Notes on a Nanobody Interface with a Bifidobacterium Endonuclease

The target was an endonuclease from Bifidobacterium, and the sequence used may be only one domain of it. The binder was a nanobody of 120 residues. Residues in both chains are numbered sequentially along the sequences shown.

Target sequence: MLDRNWRSRYGELDVVALSPERTVLFVEVKTRRGIRYGVPQEAVTARKQANLRRAGVQWLLAAEHRLSHNGIRFDVISIVVPAGGKPVVRHIREAF

Starting nanobody: EVQLAESGGGLVEPGGSLRLSCAASGRTFSDLSMGWGRQAPGKQRELVATIFGDGTTLYVDSVKGRFTISRDNAKNTVYLQMNSLKPEDTAVYYCNALFLERGGAYRISWGQGTQVTVSS

Computed backbone of the complex, before any changes:
């Protein structure tokens, strides 16, 4: 994991990681509580997607984040915590 | 796929200017976020500037006020106007494109690079 909860004027990057293939991963973590099993997690809005892309590029432009990379990817981790139940975790690769 | 072709590099004295060009093909240009990176000898590649489809620009701090990224959607071309060049700007400059692949993933493609040398 390269970074966590990194803030920019466009929003917060929840998780920044580097894959073995040297792709920089920007991962949005969405947690919903009290939702029944099987209810779809809401998608990241188009506005938030655009802002996260800008924040991702800003992260890469910061001098302290100089690294060799072959690309970037935006993933979503969806966590649903139902009342009285176990958390359900989905990792949506290449979400946006 | 996106194909990228850079041009405009060369040898220039400190304080001089160069304008880099990058032609893109293979995708609708207005959907691309275009940018430039550079790699100095013995160093890792760094991003320099990005211009999004809506015209928003971002720059690395070391070039703010000296470099200007722009795009011409009619010519499918992105430019980097580099003014007040310093020896520290010597590097191979690479054009890049960020584009949405089928299935929702974003990828960065890089060009082959153009050499910029700022010689005292």

The structures and effects described here come from computation, not measurement, and real binding may differ.

In the starting design, the nanobody's CDR2 lay against a target helix carrying R53, R54, V57, Q58 and L61. F52 of the binder packed on R53, R54 and V57, D54 formed a salt bridge with R54, and L58 covered Y10, V57, Q58 and L61. The binder's framework contributed at the edge, where E46 paired with R66 and L47 rested on L60 and L61. CDR3 reached the strand and loop beyond the helix: L98 touched I72, I108 touched G71, and Y106 hydrogen-bonded to R53. The target surface was therefore mixed, with greasy patches set among positive charges. Each design below was compared with the baseline, meaning the best design up to that point.

The first design carried the substitution F52L in CDR2. It was predicted likely to bind tighter than the baseline. F52 had packed on R53, R54 and V57, whereas L52 kept only R54. Around it, T56 of the binder gained a hydrogen bond to R54, and L32 came to rest on R53. The smaller, non-aromatic side chain may have let its neighbours settle better against the arginines. F52L was carried forward.

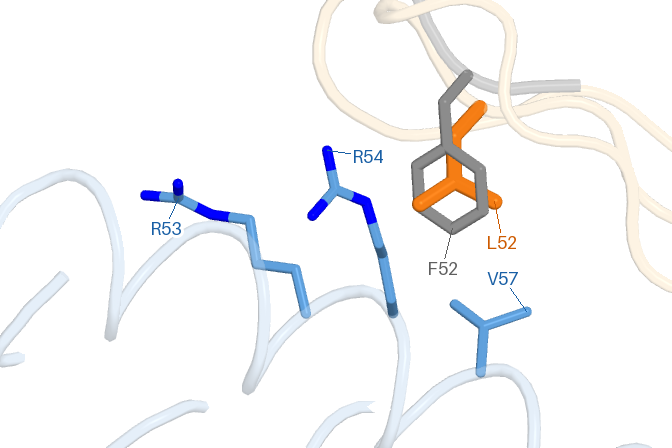
Close-up of F52L, with the old side chain in gray, the new one in orange and target residues R53, R54 and V57 in blue. These views use one predicted model apiece and draw its polar contacts as dashes; some don't hold up in repeat predictions, and the text doesn't count them.

The next design combined G103E and Y106F, both in CDR3. The pair's predicted effect on binding was strongly unfavorable. G103 had made only slight contact with the target's E94, while Y106 had packed on I72 and F74 and shared a backbone-to-backbone hydrogen bond with I72. With both changes, the model no longer placed the nanobody with confidence. A glutamate at 103 would bring negative charge near E94, which may have contributed, but the two substitutions were not separated. The baseline stayed as it was.

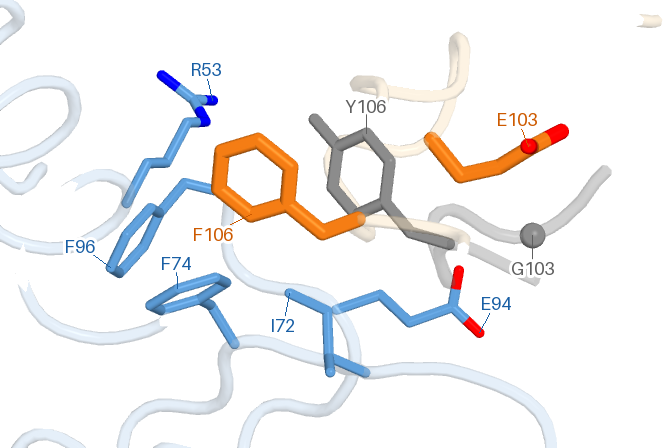
Close-up of G103E and Y106F, with target residues R53, I72, F74, E94 and F96.

D54E and T56I, both in CDR2, came together in the following design. By the model's estimate, the pair appeared to compromise binding severely. D54 had held a salt bridge with R54, and T56 had packed on the same arginine and hydrogen-bonded to it. The altered nanobody had no dependable predicted placement. Glutamate keeps the negative charge but is longer, while isoleucine cannot form threonine's side-chain hydrogen bond; either change could have mattered. Neither was kept.

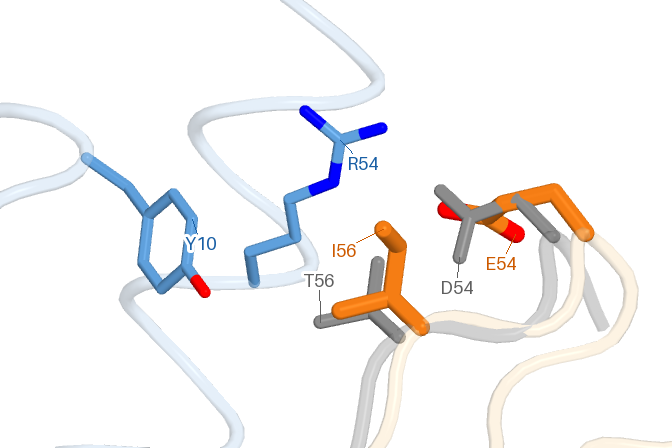
Close-up of D54E and T56I, with target residues Y10 and R54.

The next design had a single CDR3 substitution, Y106L. It was predicted to bind far more loosely than the baseline. Y106 had lain on I72 and F74 of the target strand, with its backbone hydrogen-bonded to that of I72. Once leucine replaced it, the predicted docking was no longer reliable. Leucine is greasy but has neither an aromatic ring nor a hydroxyl, and that loss may explain the result. Y106 was retained.

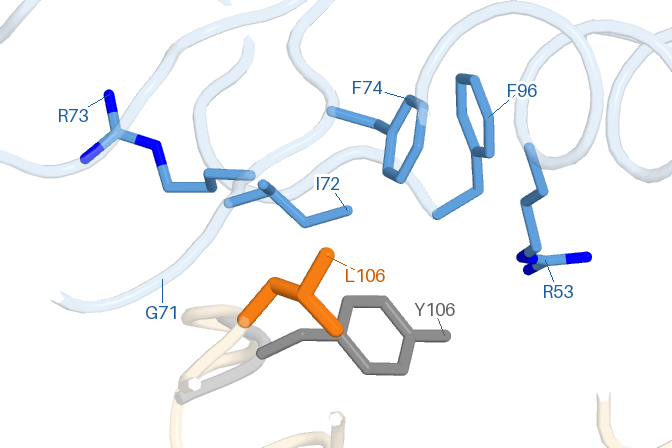
Close-up of Y106L, the variant laid onto the earlier design's pose, with target residues R53, G71, I72, R73, F74 and F96.

L52I in CDR2 and G104W in CDR3 were then tried together. The predicted effect of the pair was essentially null. I52 still packed on R54 and also touched V57, while W104 packed on E94, where G104 had made only faint contact with E94 and F96. Elsewhere, L58 lost L61. Leucine and isoleucine are similar in size and greasiness, which may be why little changed at 52, although two opposing effects could also have cancelled. The baseline kept L52 and G104.

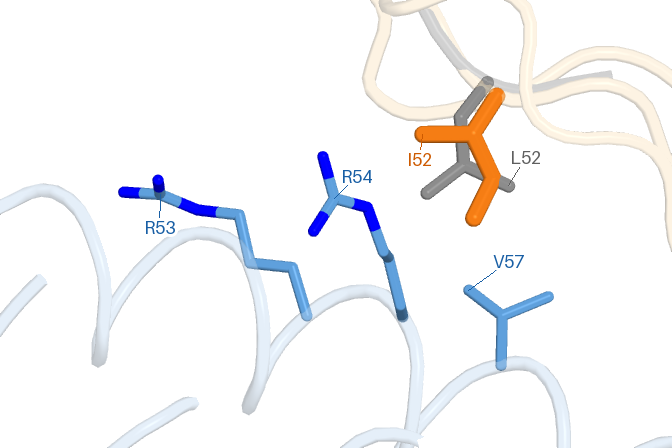
Close-up of L52I, with target residues R53, R54 and V57.

Next came S33I in CDR1. This substitution appeared to boost binding, according to the prediction. Neither S33 nor I33 held a steady contact with the target, so the gain cannot be read from direct contacts. Nearby, L52 gained R53, but L32 lost R53, L58 lost L61 and I108 lost H69. A greasy side chain may simply suit this position, close to V57, better than a polar one. I33 joined the baseline.

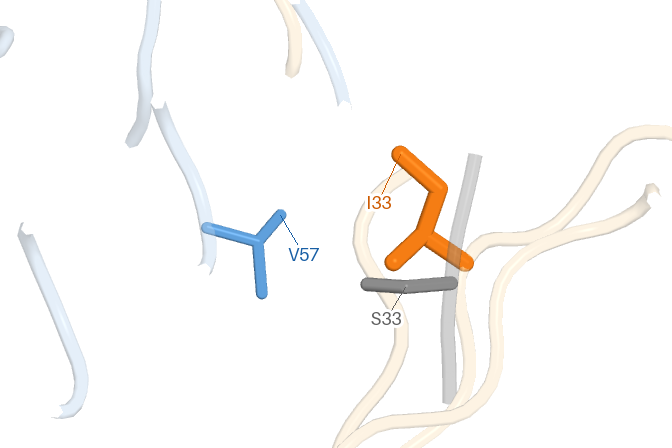
Close-up of S33I, with target residue V57.

Y106L was tested again, now in the baseline containing I33. The binder was once more predicted to be much looser than the baseline. Here Y106 had hydrogen-bonded to R53 as well as packing on I72 and F74 and pairing through its backbone with I72. With L106, the model again failed to settle on a trustworthy arrangement. The repeat fits the same inference, that an aliphatic side chain does not replace what tyrosine supplied. Y106 stayed.

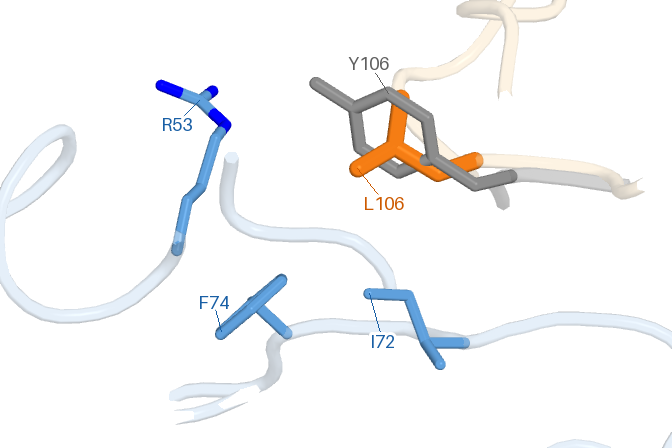
Close-up of Y106L in the baseline with I33, with target residues R53, I72 and F74.

The following design paired Y106W with I108H, both in CDR3. Their combined effect on binding was predicted to be favorable. W106 gave up the hydrogen bond to R53 but kept I72 and F74, added packing on F96, and used its side chain to hydrogen-bond to the backbone of F96. H108 exchanged I108's packing on N70 and backbone pairing with it for a hydrogen bond to H69. The larger aromatic surface at 106 may have helped, but the pair was never split, so the credit is shared. Both substitutions were carried forward.

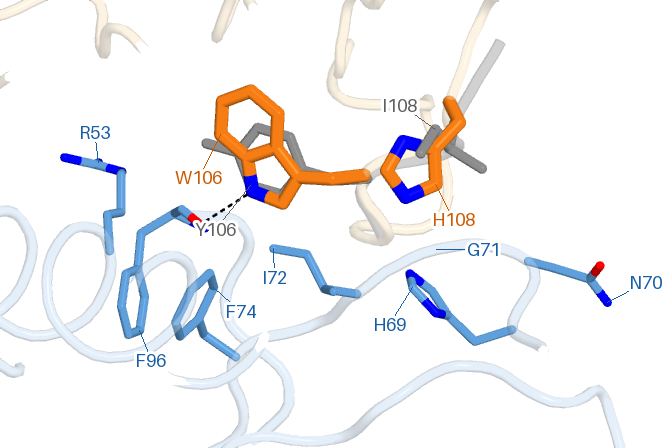
Close-up of Y106W and I108H, with target residues R53, H69, N70, G71, I72, F74 and F96.

Position 33 in CDR1 was revisited with I33N. The substitution appeared, in the model, to compromise binding badly. I33 had brushed V57 of the target, and N33 made no steady contact. L52 also lost both R53 and V57, and A105 lost R73, while L98 gained I72. A polar amide beside a greasy patch is a plausible cause, in keeping with the earlier gain from serine to isoleucine. I33 was kept.

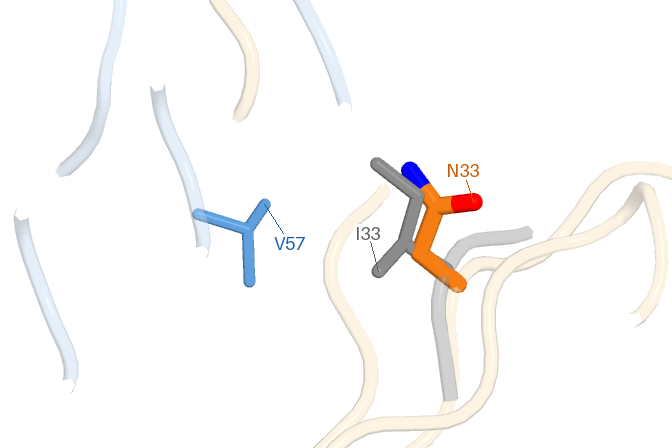
Close-up of I33N, with target residue V57.

I33L followed at the same position. The design was predicted to be looser than the baseline. L33 grazed V57 much as I33 had, but L47 lost L61 and L52 lost V57, while L58 gained R54. Leucine and isoleucine are equally greasy, so polarity cannot be the reason; the difference in side-chain shape may be. I33 remained in place.

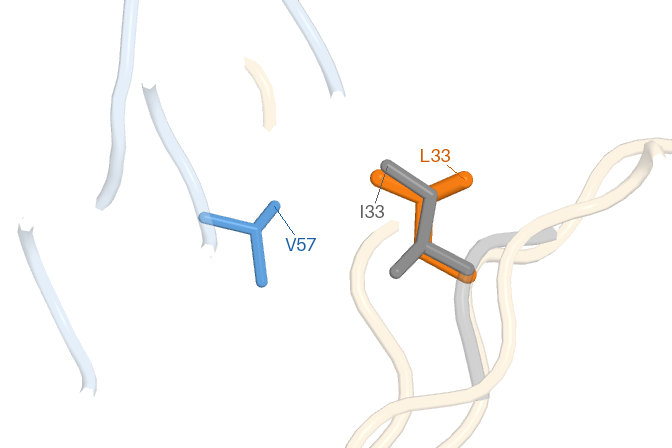
Close-up of I33L, with target residue V57.

Y59F, at the end of CDR2, was next. Its effect on binding was predicted to be null, or close to it. Y59 had made only marginal contact with L61, and F59 did the same; L47 lost its packing on L61. The two side chains differ by one hydroxyl, which apparently contributed little here. The baseline kept Y59.

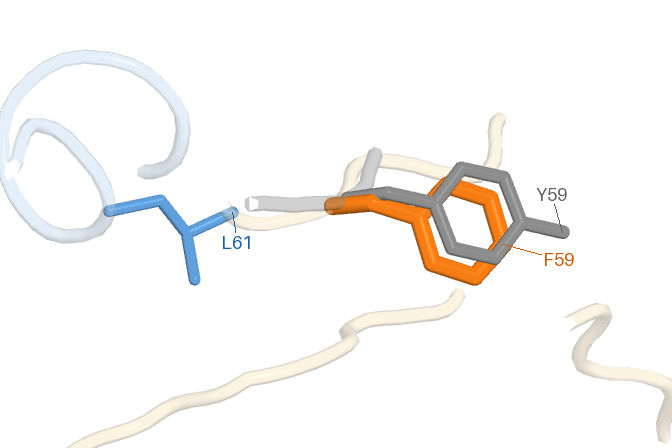
Close-up of Y59F, with target residue L61.

In CDR3, L98F was tried. It appeared to weaken binding in the prediction. L98 had only skimmed I72, whereas F98 packed on both L60 and I72, so direct contact increased. At the same time, L52 lost V57. The bulkier ring may have disturbed the fit nearby, a reminder that more contact at one position need not mean a better interface. L98 was retained.

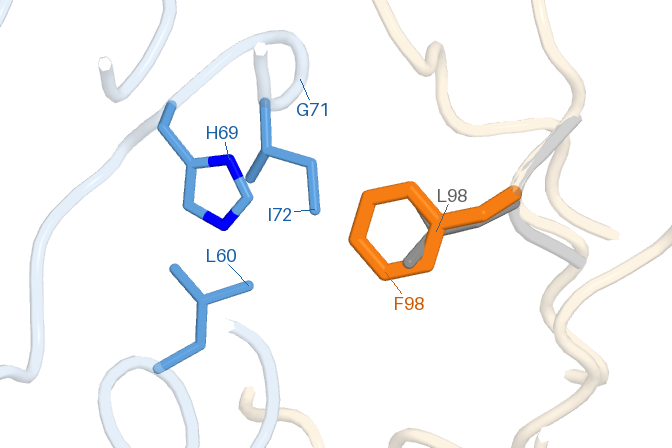
Close-up of L98F, with target residues L60, H69, G71 and I72.

A105I and W106Y were then combined in CDR3. This design was predicted to be looser than the baseline. I105 kept A105's packing on R73 and added E94. Y106 regained a hydrogen bond to R53 and still covered I72 and F74, but both of tryptophan's contacts with F96 disappeared. That loss may have outweighed the gains, though the pair does not show which substitution was responsible. A105 and W106 stayed.

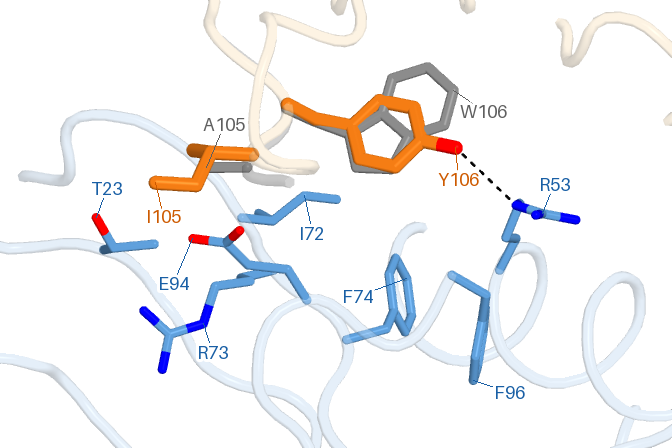
Close-up of A105I and W106Y, with target residues T23, R53, I72, R73, F74, E94 and F96.

T56K in CDR2 came next. Its predicted effect on binding was unfavorable. T56 had packed on R54 and hydrogen-bonded to it; K56 still packed on R54 but directed its hydrogen bond to Y10, which it also packed against. L47 lost L61 and L52 lost V57. Lysine puts a positive charge beside an arginine, and repulsion between them is a likely contributor. T56 was kept.

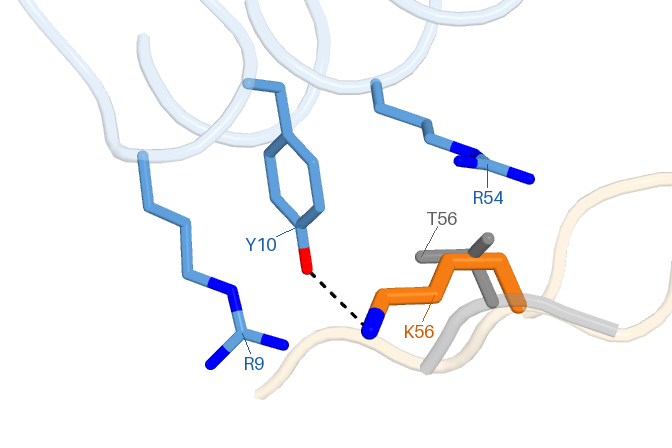
Close-up of T56K, with target residues R9, Y10 and R54.

L58M, also in CDR2, was the next design. The substitution appeared neutral by the model's estimate. M58 held L58's contacts with Y10, V57 and Q58 and added R54, while I33 gained V57. Both side chains are greasy and of similar size, which may be why the exchange made little difference. L58 stayed in the baseline.

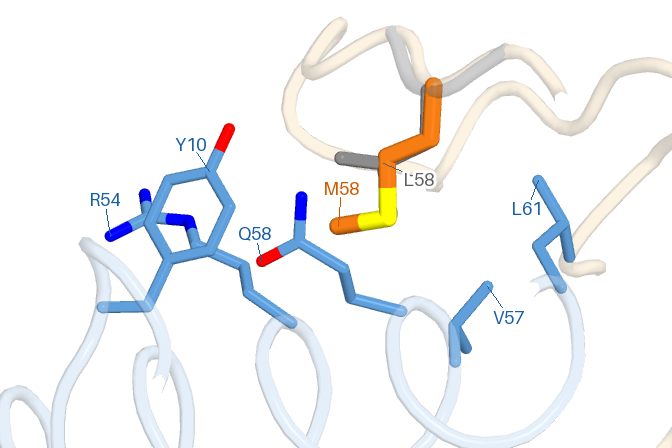
Close-up of L58M, with target residues Y10, R54, V57, Q58 and L61.

I33L in CDR1 and W106Y in CDR3 then appeared together. The binder was predicted to be far looser than the baseline. L33 still only grazed V57. Y106 hydrogen-bonded to R53 but lost F96, and L47 lost L61, while H108 gained backbone pairing with N70. I33L alone had already been predicted to weaken binding; the larger drop here suggests that W106Y added to the harm, directly or through the combination. Neither was adopted.

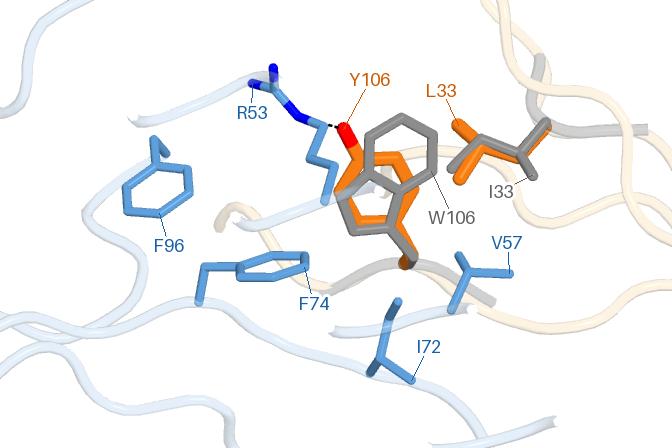
Close-up of I33L and W106Y, with target residues R53, V57, I72, F74 and F96.

The best design overall was therefore the one carrying F52L, S33I, Y106W and I108H. It was predicted to bind far better than the starting nanobody, with moderate confidence in its modelled interface.

Final nanobody: EVQLAESGGGLVEPGGSLRLSCAASGRTFSDLIMGWGRQAPGKQRELVATILGDGTTLYVDSVKGRFTISRDNAKNTVYLQMNSLKPEDTAVYYCNALFLERGGAWRHSWGQGTQVTVSS

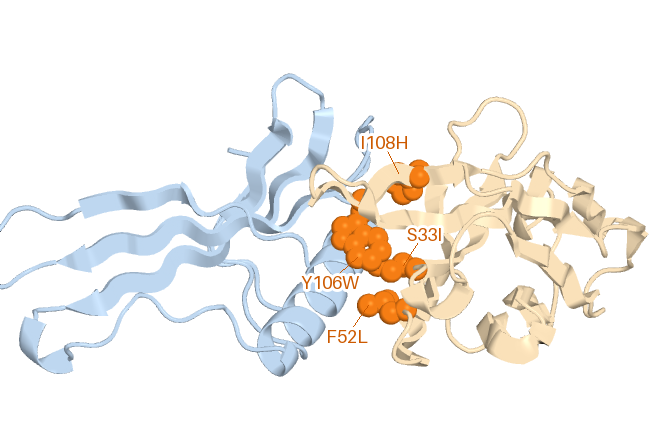
The whole final complex, with the target in pale blue, the binder in pale orange and the side chains that differ from the start as orange spheres.

Taken together, the predictions favored a binder that meets this target's greasy patches with well-fitted apolar side chains and its arginines with acceptors or negative charge. On the helix, position 52 favored leucine over phenylalanine, and isoleucine looked tolerable, though it was tested only alongside another change. Position 58 accepted leucine or methionine against Y10, V57 and Q58. Position 33 favored isoleucine: serine, asparagine and leucine all looked poorer, so both greasiness and shape seemed to count. D54 and T56 together engaged R54. Lysine at 56 was unfavorable, and the joint change to E54 and I56 was worse still, without showing which residue was to blame.

On the strand, position 106 favored a large aromatic side chain lying over I72 and F74. Leucine failed there twice. Tryptophan, which also reached F96, looked better than tyrosine, but every comparison between them included a second substitution. The same doubt covers H108, which faced H69. The predictions also advised against bulk at 98 and gave reason for caution about negative charge at 103, near E94. E46, paired with R66, was never varied; keeping it is sensible on charge grounds but was not tested.